The target is a septation protein of the SpoVG family, from Bacillales.

Target sequence: MQLQVTEVRINKTNGDTSLKAFASVTFGGAFVVHGVRVIDGKNGLFVTMPSRKVGDGFKDVAHPVSKEFKETLDAAVLAEFKKAQADSEKQQADSEEAA

Starting binder: SMNLSWDAFLPLLESLNKGTEESYRRMARFLLELERRQGRDTADRQMDVVRKFDPEAYEKVRAIARELQ

Computed backbone of the complex, before any changes:
């Protein structure tokens, strides 16, 4: 039985930095990880895992341990981010049209 | 003394867009200190973030980190 990503919720940042969004990812309808990041790099968007302060540095709180699941997780987060971008652009266009 | 949080890492990452030797050195110093305080595995994962962000900068940062050891 393969673990599934069952929901991704996107909270976009203001867009001034390479950090474009935070994501909350629900696995198997049963477990949520908050603080996943969407970052805009030179070759496009990518995903990083949340971290917490440990001593004077930081470590990942959670991360995929298989290549296949990392790819599944990244794809799900990025797909939802792109959908959120599209929805925001449509909402802006609708608001301008209603004026 | 050195702040090793993601809040400190992100500006260093973005500074790599400048393409300057100083930007590469600052990141290399951050990653070496992260390795010293948190171990190689933590530093390697952050080095992988640099690679995904800018592969050319990654190679320069890696070379400088080896030089500074």
């Amino acid at each position: 039985m393969q673990l599934q990503v069952t929901e991704v919720r996107i909270n976009k940042t203001n867009g001034d930095t390479s950090l474009k969004a935070f994501a909350s990812v629900t696995f198997g309808g049963a477990f949520v990880v908050h603080g996943v990041r969407v970052i805009d790099g030179k070759n496009g968007l990518f995903v990083t895992m949340p971290s917490r302060k440990v001593g004077d540095g930081f470590k990942d709180v959670a991360h995929p341990v298989s290549k296949e699941f990392k790819e599944t997780l990244d794809a799900a987060v990025l797909a939802e981010f792109k959908k959120a971008q599209a929805d925001s652009e449509k909402q802006q266009a609708d608001s301008e049209e209603a004026a | 003394s050195m702040n090793l949080s993601w809040d400190a890492f992100l500006p260093l990452l973005e500074s790599l867009n400048k393409g300057t030797e100083e930007s590469y050195r600052r990141m290399a110093r951050f990653l070496l200190e992260l390795e010293r305080r948190q171990g190689r595995d933590t530093a390697d994962r952050q080095m992988d973030v640099v690679r995904k962000f800018d592969p050319e900068a990654y190679e320069k940062v890696r070379a400088i980190a080896r030089e500074l050891q």

Every structure and binding outcome here is a computer prediction, with nothing measured.

## Mutant 1

Against the target, R37M+F53M makes for an essentially unchanged binder in the prediction. In the binder's second helix, M37 still touches target D56 but gives up arginine's salt bridge. In the third, M53 keeps target F46 and a backbone hydrogen bond to target K42, while losing target S18, I39 and G41. New contacts from binder F9 and R45 may compensate. The starting design remains the incumbent.

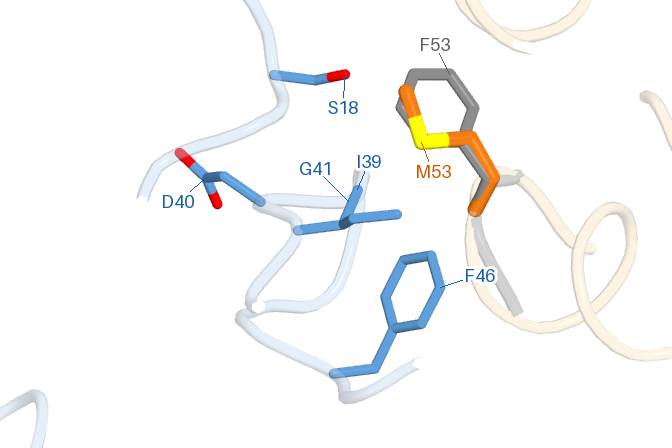
F53M beside target S18, I39, G41 and F46, with the old side chain gray, the new one orange and target residues blue. In every panel, a dashed line is a polar contact in that particular model; the description keeps to bonds found in a majority of the models.

## Mutant 2

The S5M+W6T+Q38I variant is thought to leave this binder much less able to bind. Binder residue 5 hardly participates either way, and I38 trades a hydrogen bond to target V54's backbone for contact with target K59. The likeliest cost is in the first helix, where W6 spreads its ring across target R37, I39, T48 and F58. Little threonine holds none of them.

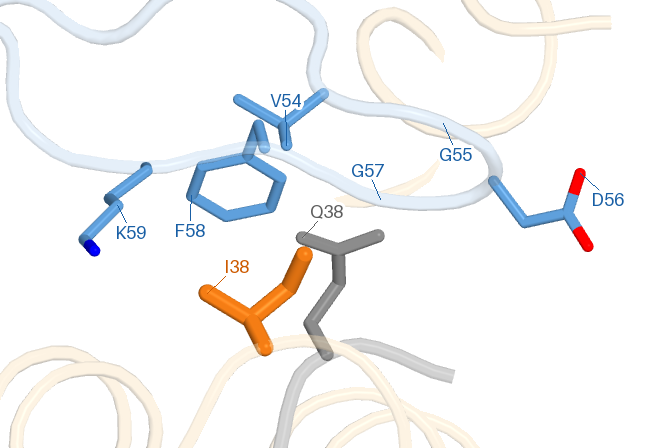
Q38I beside target V54, G57 and K59.

## Mutant 3

Per the model, binding after W6Y+D54W moves sharply downward, and the binder has no reliable placement. Tyrosine may be too small to replace W6, while the loop edit removes the charge that pairs with target K42. We cannot separate the two.

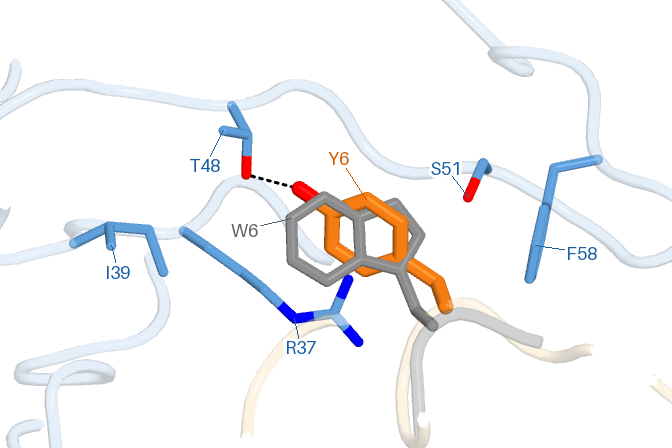
W6Y beside target R37, I39, T48 and F58.

## Mutant 4

L10T+K52R+F53L makes for a far worse predicted binder, again without a trustworthy pose. In the incumbent, L10 meets target L19, K52 sits near the like charge of target K70, and F53 covers the patch around target I39 and F46. Shrinking two hydrophobic side chains while keeping that positive charge plausibly explains the drop.

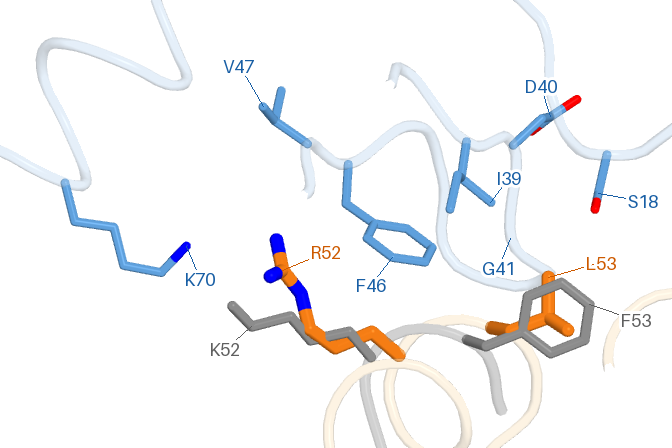
F53L and K52R near target I39, F46 and K70.

## Mutant 5

With W6E+F53D, the binder is expected to be much less able to bind. No dependable complex emerges, so we have only the old contacts to read. Both aromatic rings cover largely nonpolar target surface, including I39, where burying acidic groups would probably be costly.

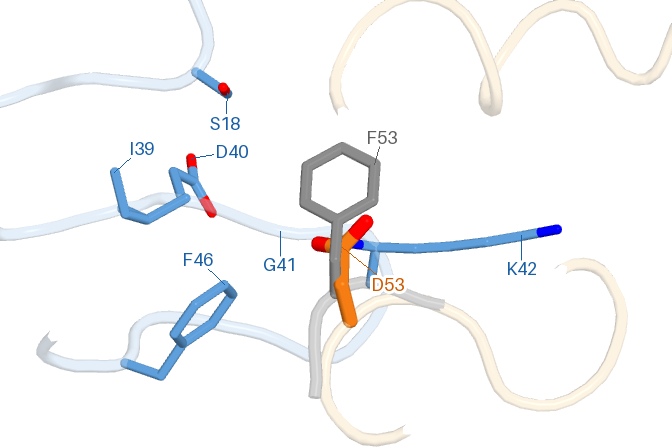
F53D beside target S18, I39, G41 and F46.

## Mutant 6

Per the model, binding after K52Y+Y58F moves upward. Binder Y52 keeps the contact with target F46 and lies against target K70, removing a likely repulsion between lysines. Binder residue 58, in the fourth helix, makes no lasting target contact before or after, so any effect there is presumably indirect. Binder F9 and R45 also pick up target F58 and H63, respectively. Both edits enter the incumbent.

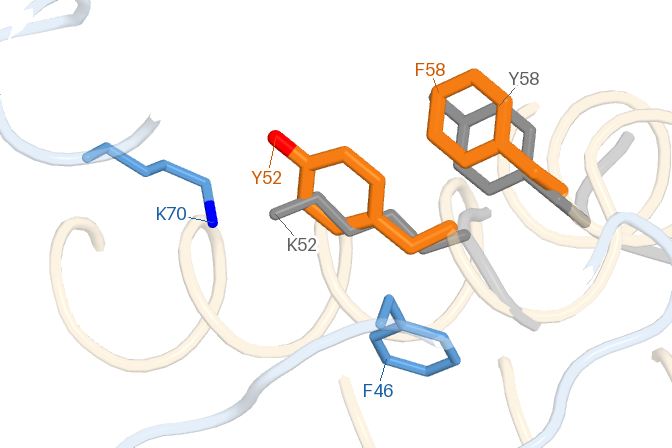
K52Y and Y58F, shown with target F46 and K70.

## Mutant 7

Against the target, Q38L+F53M makes for a much worse binder in the prediction, with no convincing pose. Leucine cannot make Q38's hydrogen bond to target V54, and methionine removes the ring over target I39 and G41. Yet F53M was tolerated in the first mutant, so its effect may depend on the surrounding edits.

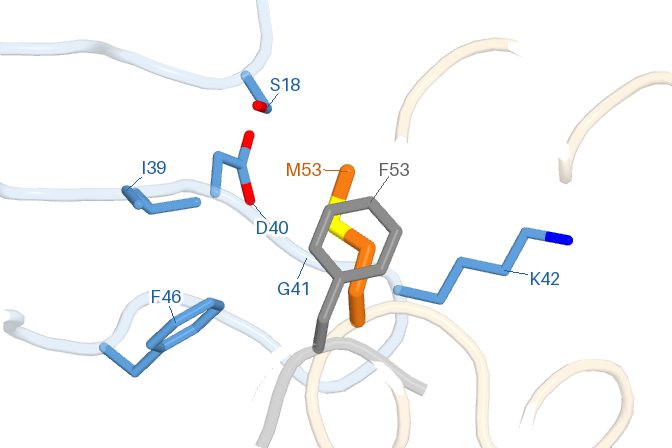
F53M beside target I39, G41, K42 and F46.

## Mutant 8

The Q38L+Y52N variant is thought to leave this binder better able to bind. Binder L38 loses the hydrogen bond but extends its packing from target V54 and G57 to F58 and K59, suggesting that this strand welcomes a nonpolar neighbor. Binder N52 releases target K70 but keeps F46 and stays uncharged. Binder T42 now reaches target K59, though binder L4, W6 and L34 each shed some packing. We carry both edits forward.

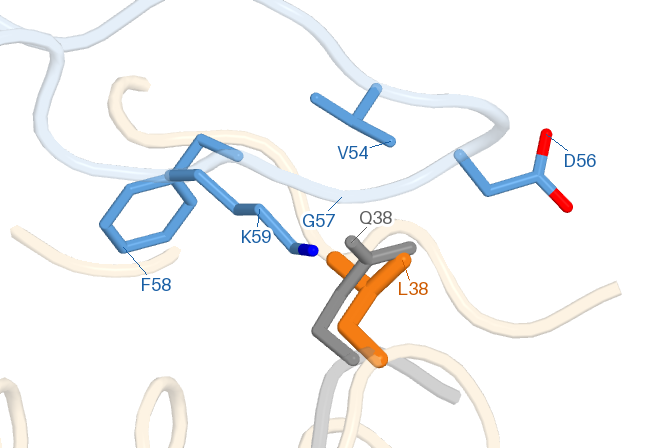
Q38L beside target V54, G57, F58 and K59.

## Mutant 9

Modelled binding after T42E+R45Q+N52L falls far below the incumbent's. All these edits lie in the third helix, where E42 and L52 keep their respective target partners, K59 and F46. The conspicuous loss is binder R45, which forms a salt bridge with target D60 and a hydrogen bond with H63. Shorter, neutral glutamine only grazes D60, making it the leading suspect.

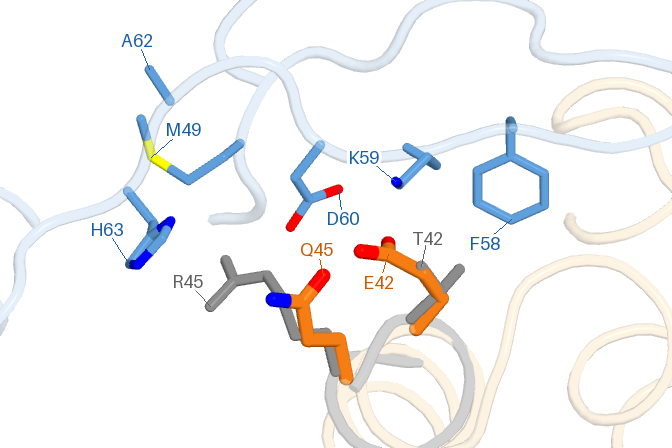
R45Q and T42E near target K59, D60 and H63.

## Mutant 10

D41E+T42A makes for a binder predicted to be about the same. Binder residue 41 stays off the target with either acid, and A42 meets target K59 as threonine does. The hydroxyl seems dispensable, and the incumbent stands.

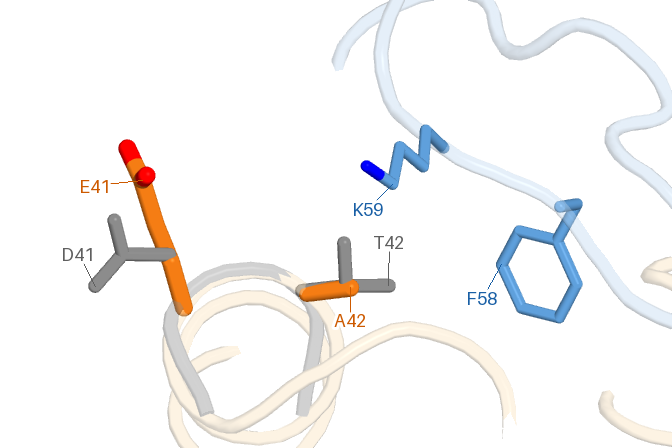
T42A and D41E near target F58 and K59.

## Mutant 11

The L4N+F9V variant is expected to leave the binder far less able to bind. Binder L4, in the opening loop, makes a backbone hydrogen bond with target D56, whereas N4 merely brushes target K53. Binder V9 still reaches target F58, but with a smaller side chain. Binder L38 and T42 also lose target K59, so the edits may loosen this whole edge.

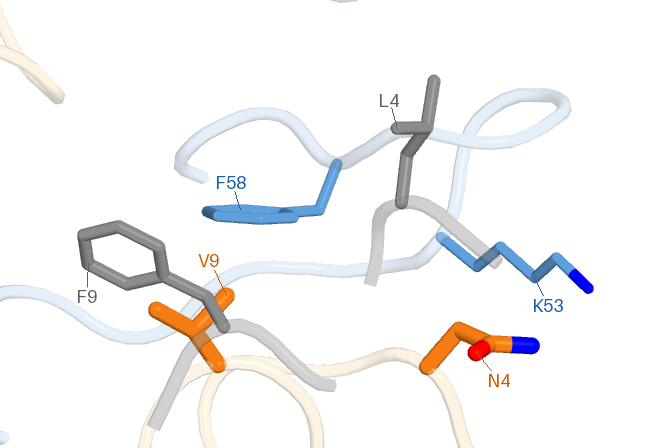
L4N and F9V near target K53 and F58, with the old binder overlaid on the new pose.

## Mutant 12

Per the model, binding after S23G+E33A+L38V moves neither up nor down. Binder positions 23 and 33 have no persistent target partners. V38 keeps target V54 and K59 but loses G57 and F58, while binder L34 takes up contact with target F58. A smaller nonpolar residue appears sufficient, but the incumbent is retained.

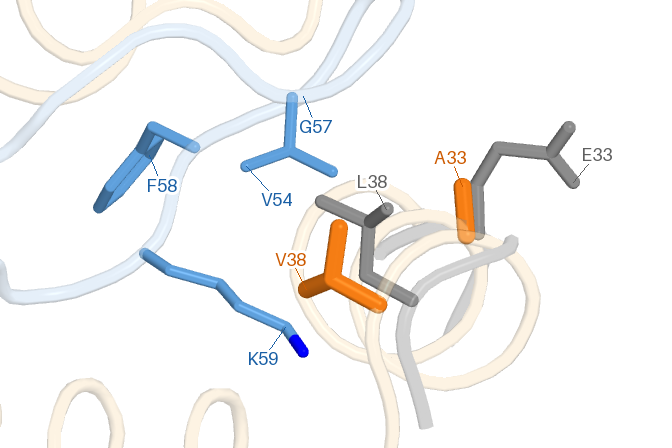
L38V and E33A, shown with target V54, G57, F58 and K59.

## Mutant 13

Against the target, L4R+Q46D makes for a far worse predicted binder. The pose shifts, R4 loses leucine's backbone bond to target D56, and binder R37 loses its salt bridge there too. In the third helix, Q46 rests on target F58, which D46 scarcely reaches. A short, charged side chain probably suits that ring poorly, though either edit could cause the shift.

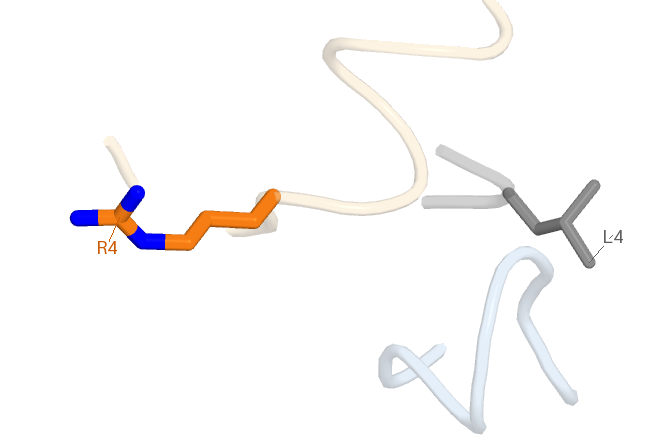
L4R, with the old binder overlaid on the new pose and no target residue close enough to draw.

## Mutant 14

With E14G+N52S, the binder is thought to be much less able to bind. Binder S52 still touches target F46. But E14, in the first helix, lies against target T17 and S18 and hydrogen bonds to S18, including its backbone. Glycine gives up nearly all of this and may weaken the helix, so it is the likelier cause.

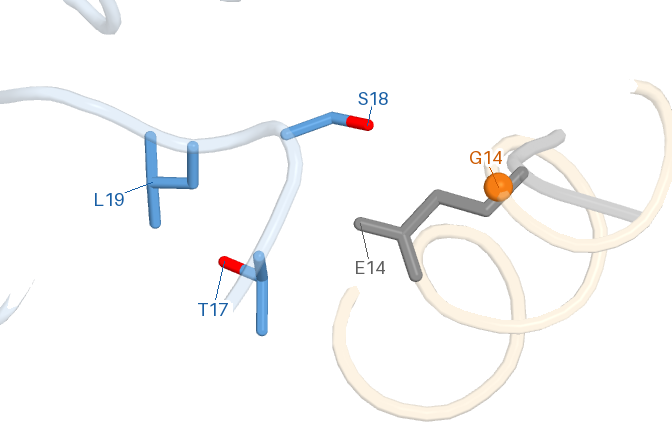
E14G beside target T17, S18 and L19.

## Mutant 15

Computed binding after R37H+L38K moves steeply downward. Binder H37 loses target D56 altogether, and K38 keeps target V54 and K59 but loses G57 and F58. Earlier mutants tolerated losing the salt bridge or that packing, so neither loss alone is a full explanation. A positive charge beside target K59 may add to the cost.

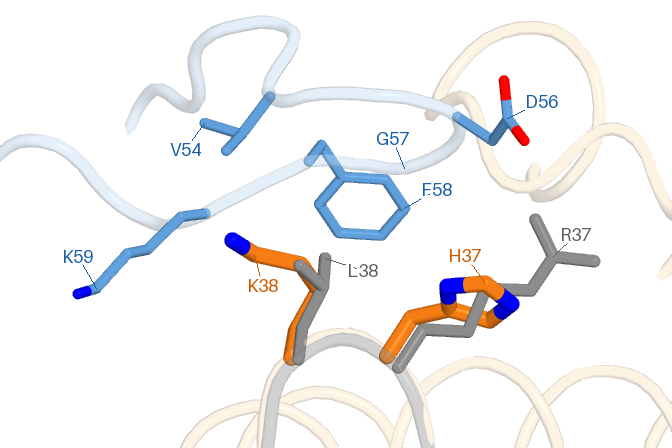
L38K and R37H near target V54, D56 and K59.

## Mutant 16

L38V+T42A+F53Y makes for a better binder in the prediction. Binder V38 settles on target V54 and G57, A42 keeps target K59, and binder L34 gains target F58. Y53 preserves the ring's packing on target I39, G41 and F46 and the backbone bond to K42, while adding a hydrogen bond to target S18. The other edits each appeared in neutral mutants, which points toward the tyrosine hydroxyl without isolating it. All three are kept.

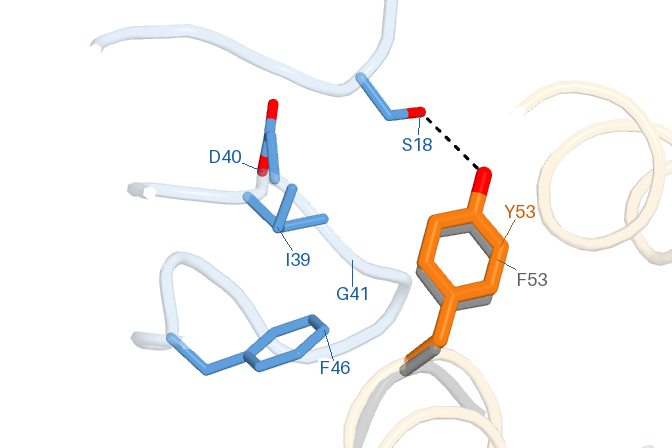
F53Y beside target S18, I39, G41 and F46.

## What the target wants

This last incumbent is the best design overall. It carries Q38V+T42A+K52N+F53Y+Y58F, has a confidently modelled interface, and is predicted to bind far better than the start.

Final binder: SMNLSWDAFLPLLESLNKGTEESYRRMARFLLELERRVGRDAADRQMDVVRNYDPEAFEKVRAIARELQ

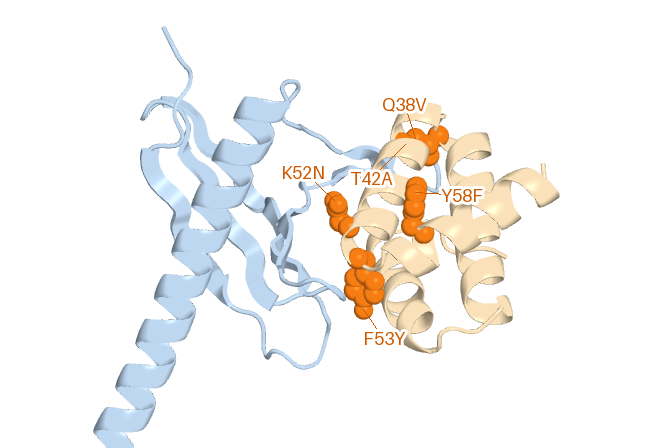
The whole final complex, with the target pale blue, the binder pale orange and side chains that differ from the start as orange spheres.

The predictions favor large aromatic residues over the target's nonpolar strand surface: tryptophan at binder position 6, across target L19, R37, I39 and F58, and tyrosine at 53, covering target I39 and F46 while bonding to S18. Binder F9, F30, L34 and Q46 gather around target F58, and binder V49 covers target F46 and T48.

Around that core, they favor binder E14 for hydrogen bonds to target S18, and binder R45 for target D60 and H63. Binder R37 pairs with target D56, although methionine was tolerated. Valine or leucine suits binder position 38, alanine is enough at 42, and the favored designs have an uncharged residue at 52, near target K70.

Since the edits came in groups, the cautions are inferences. The predictions argue against shrinking binder W6, putting acids at 6, 46 or 53, stripping the polar contacts of E14 or R45, replacing L4 with a polar residue, or placing lysine beside the target's own lysines.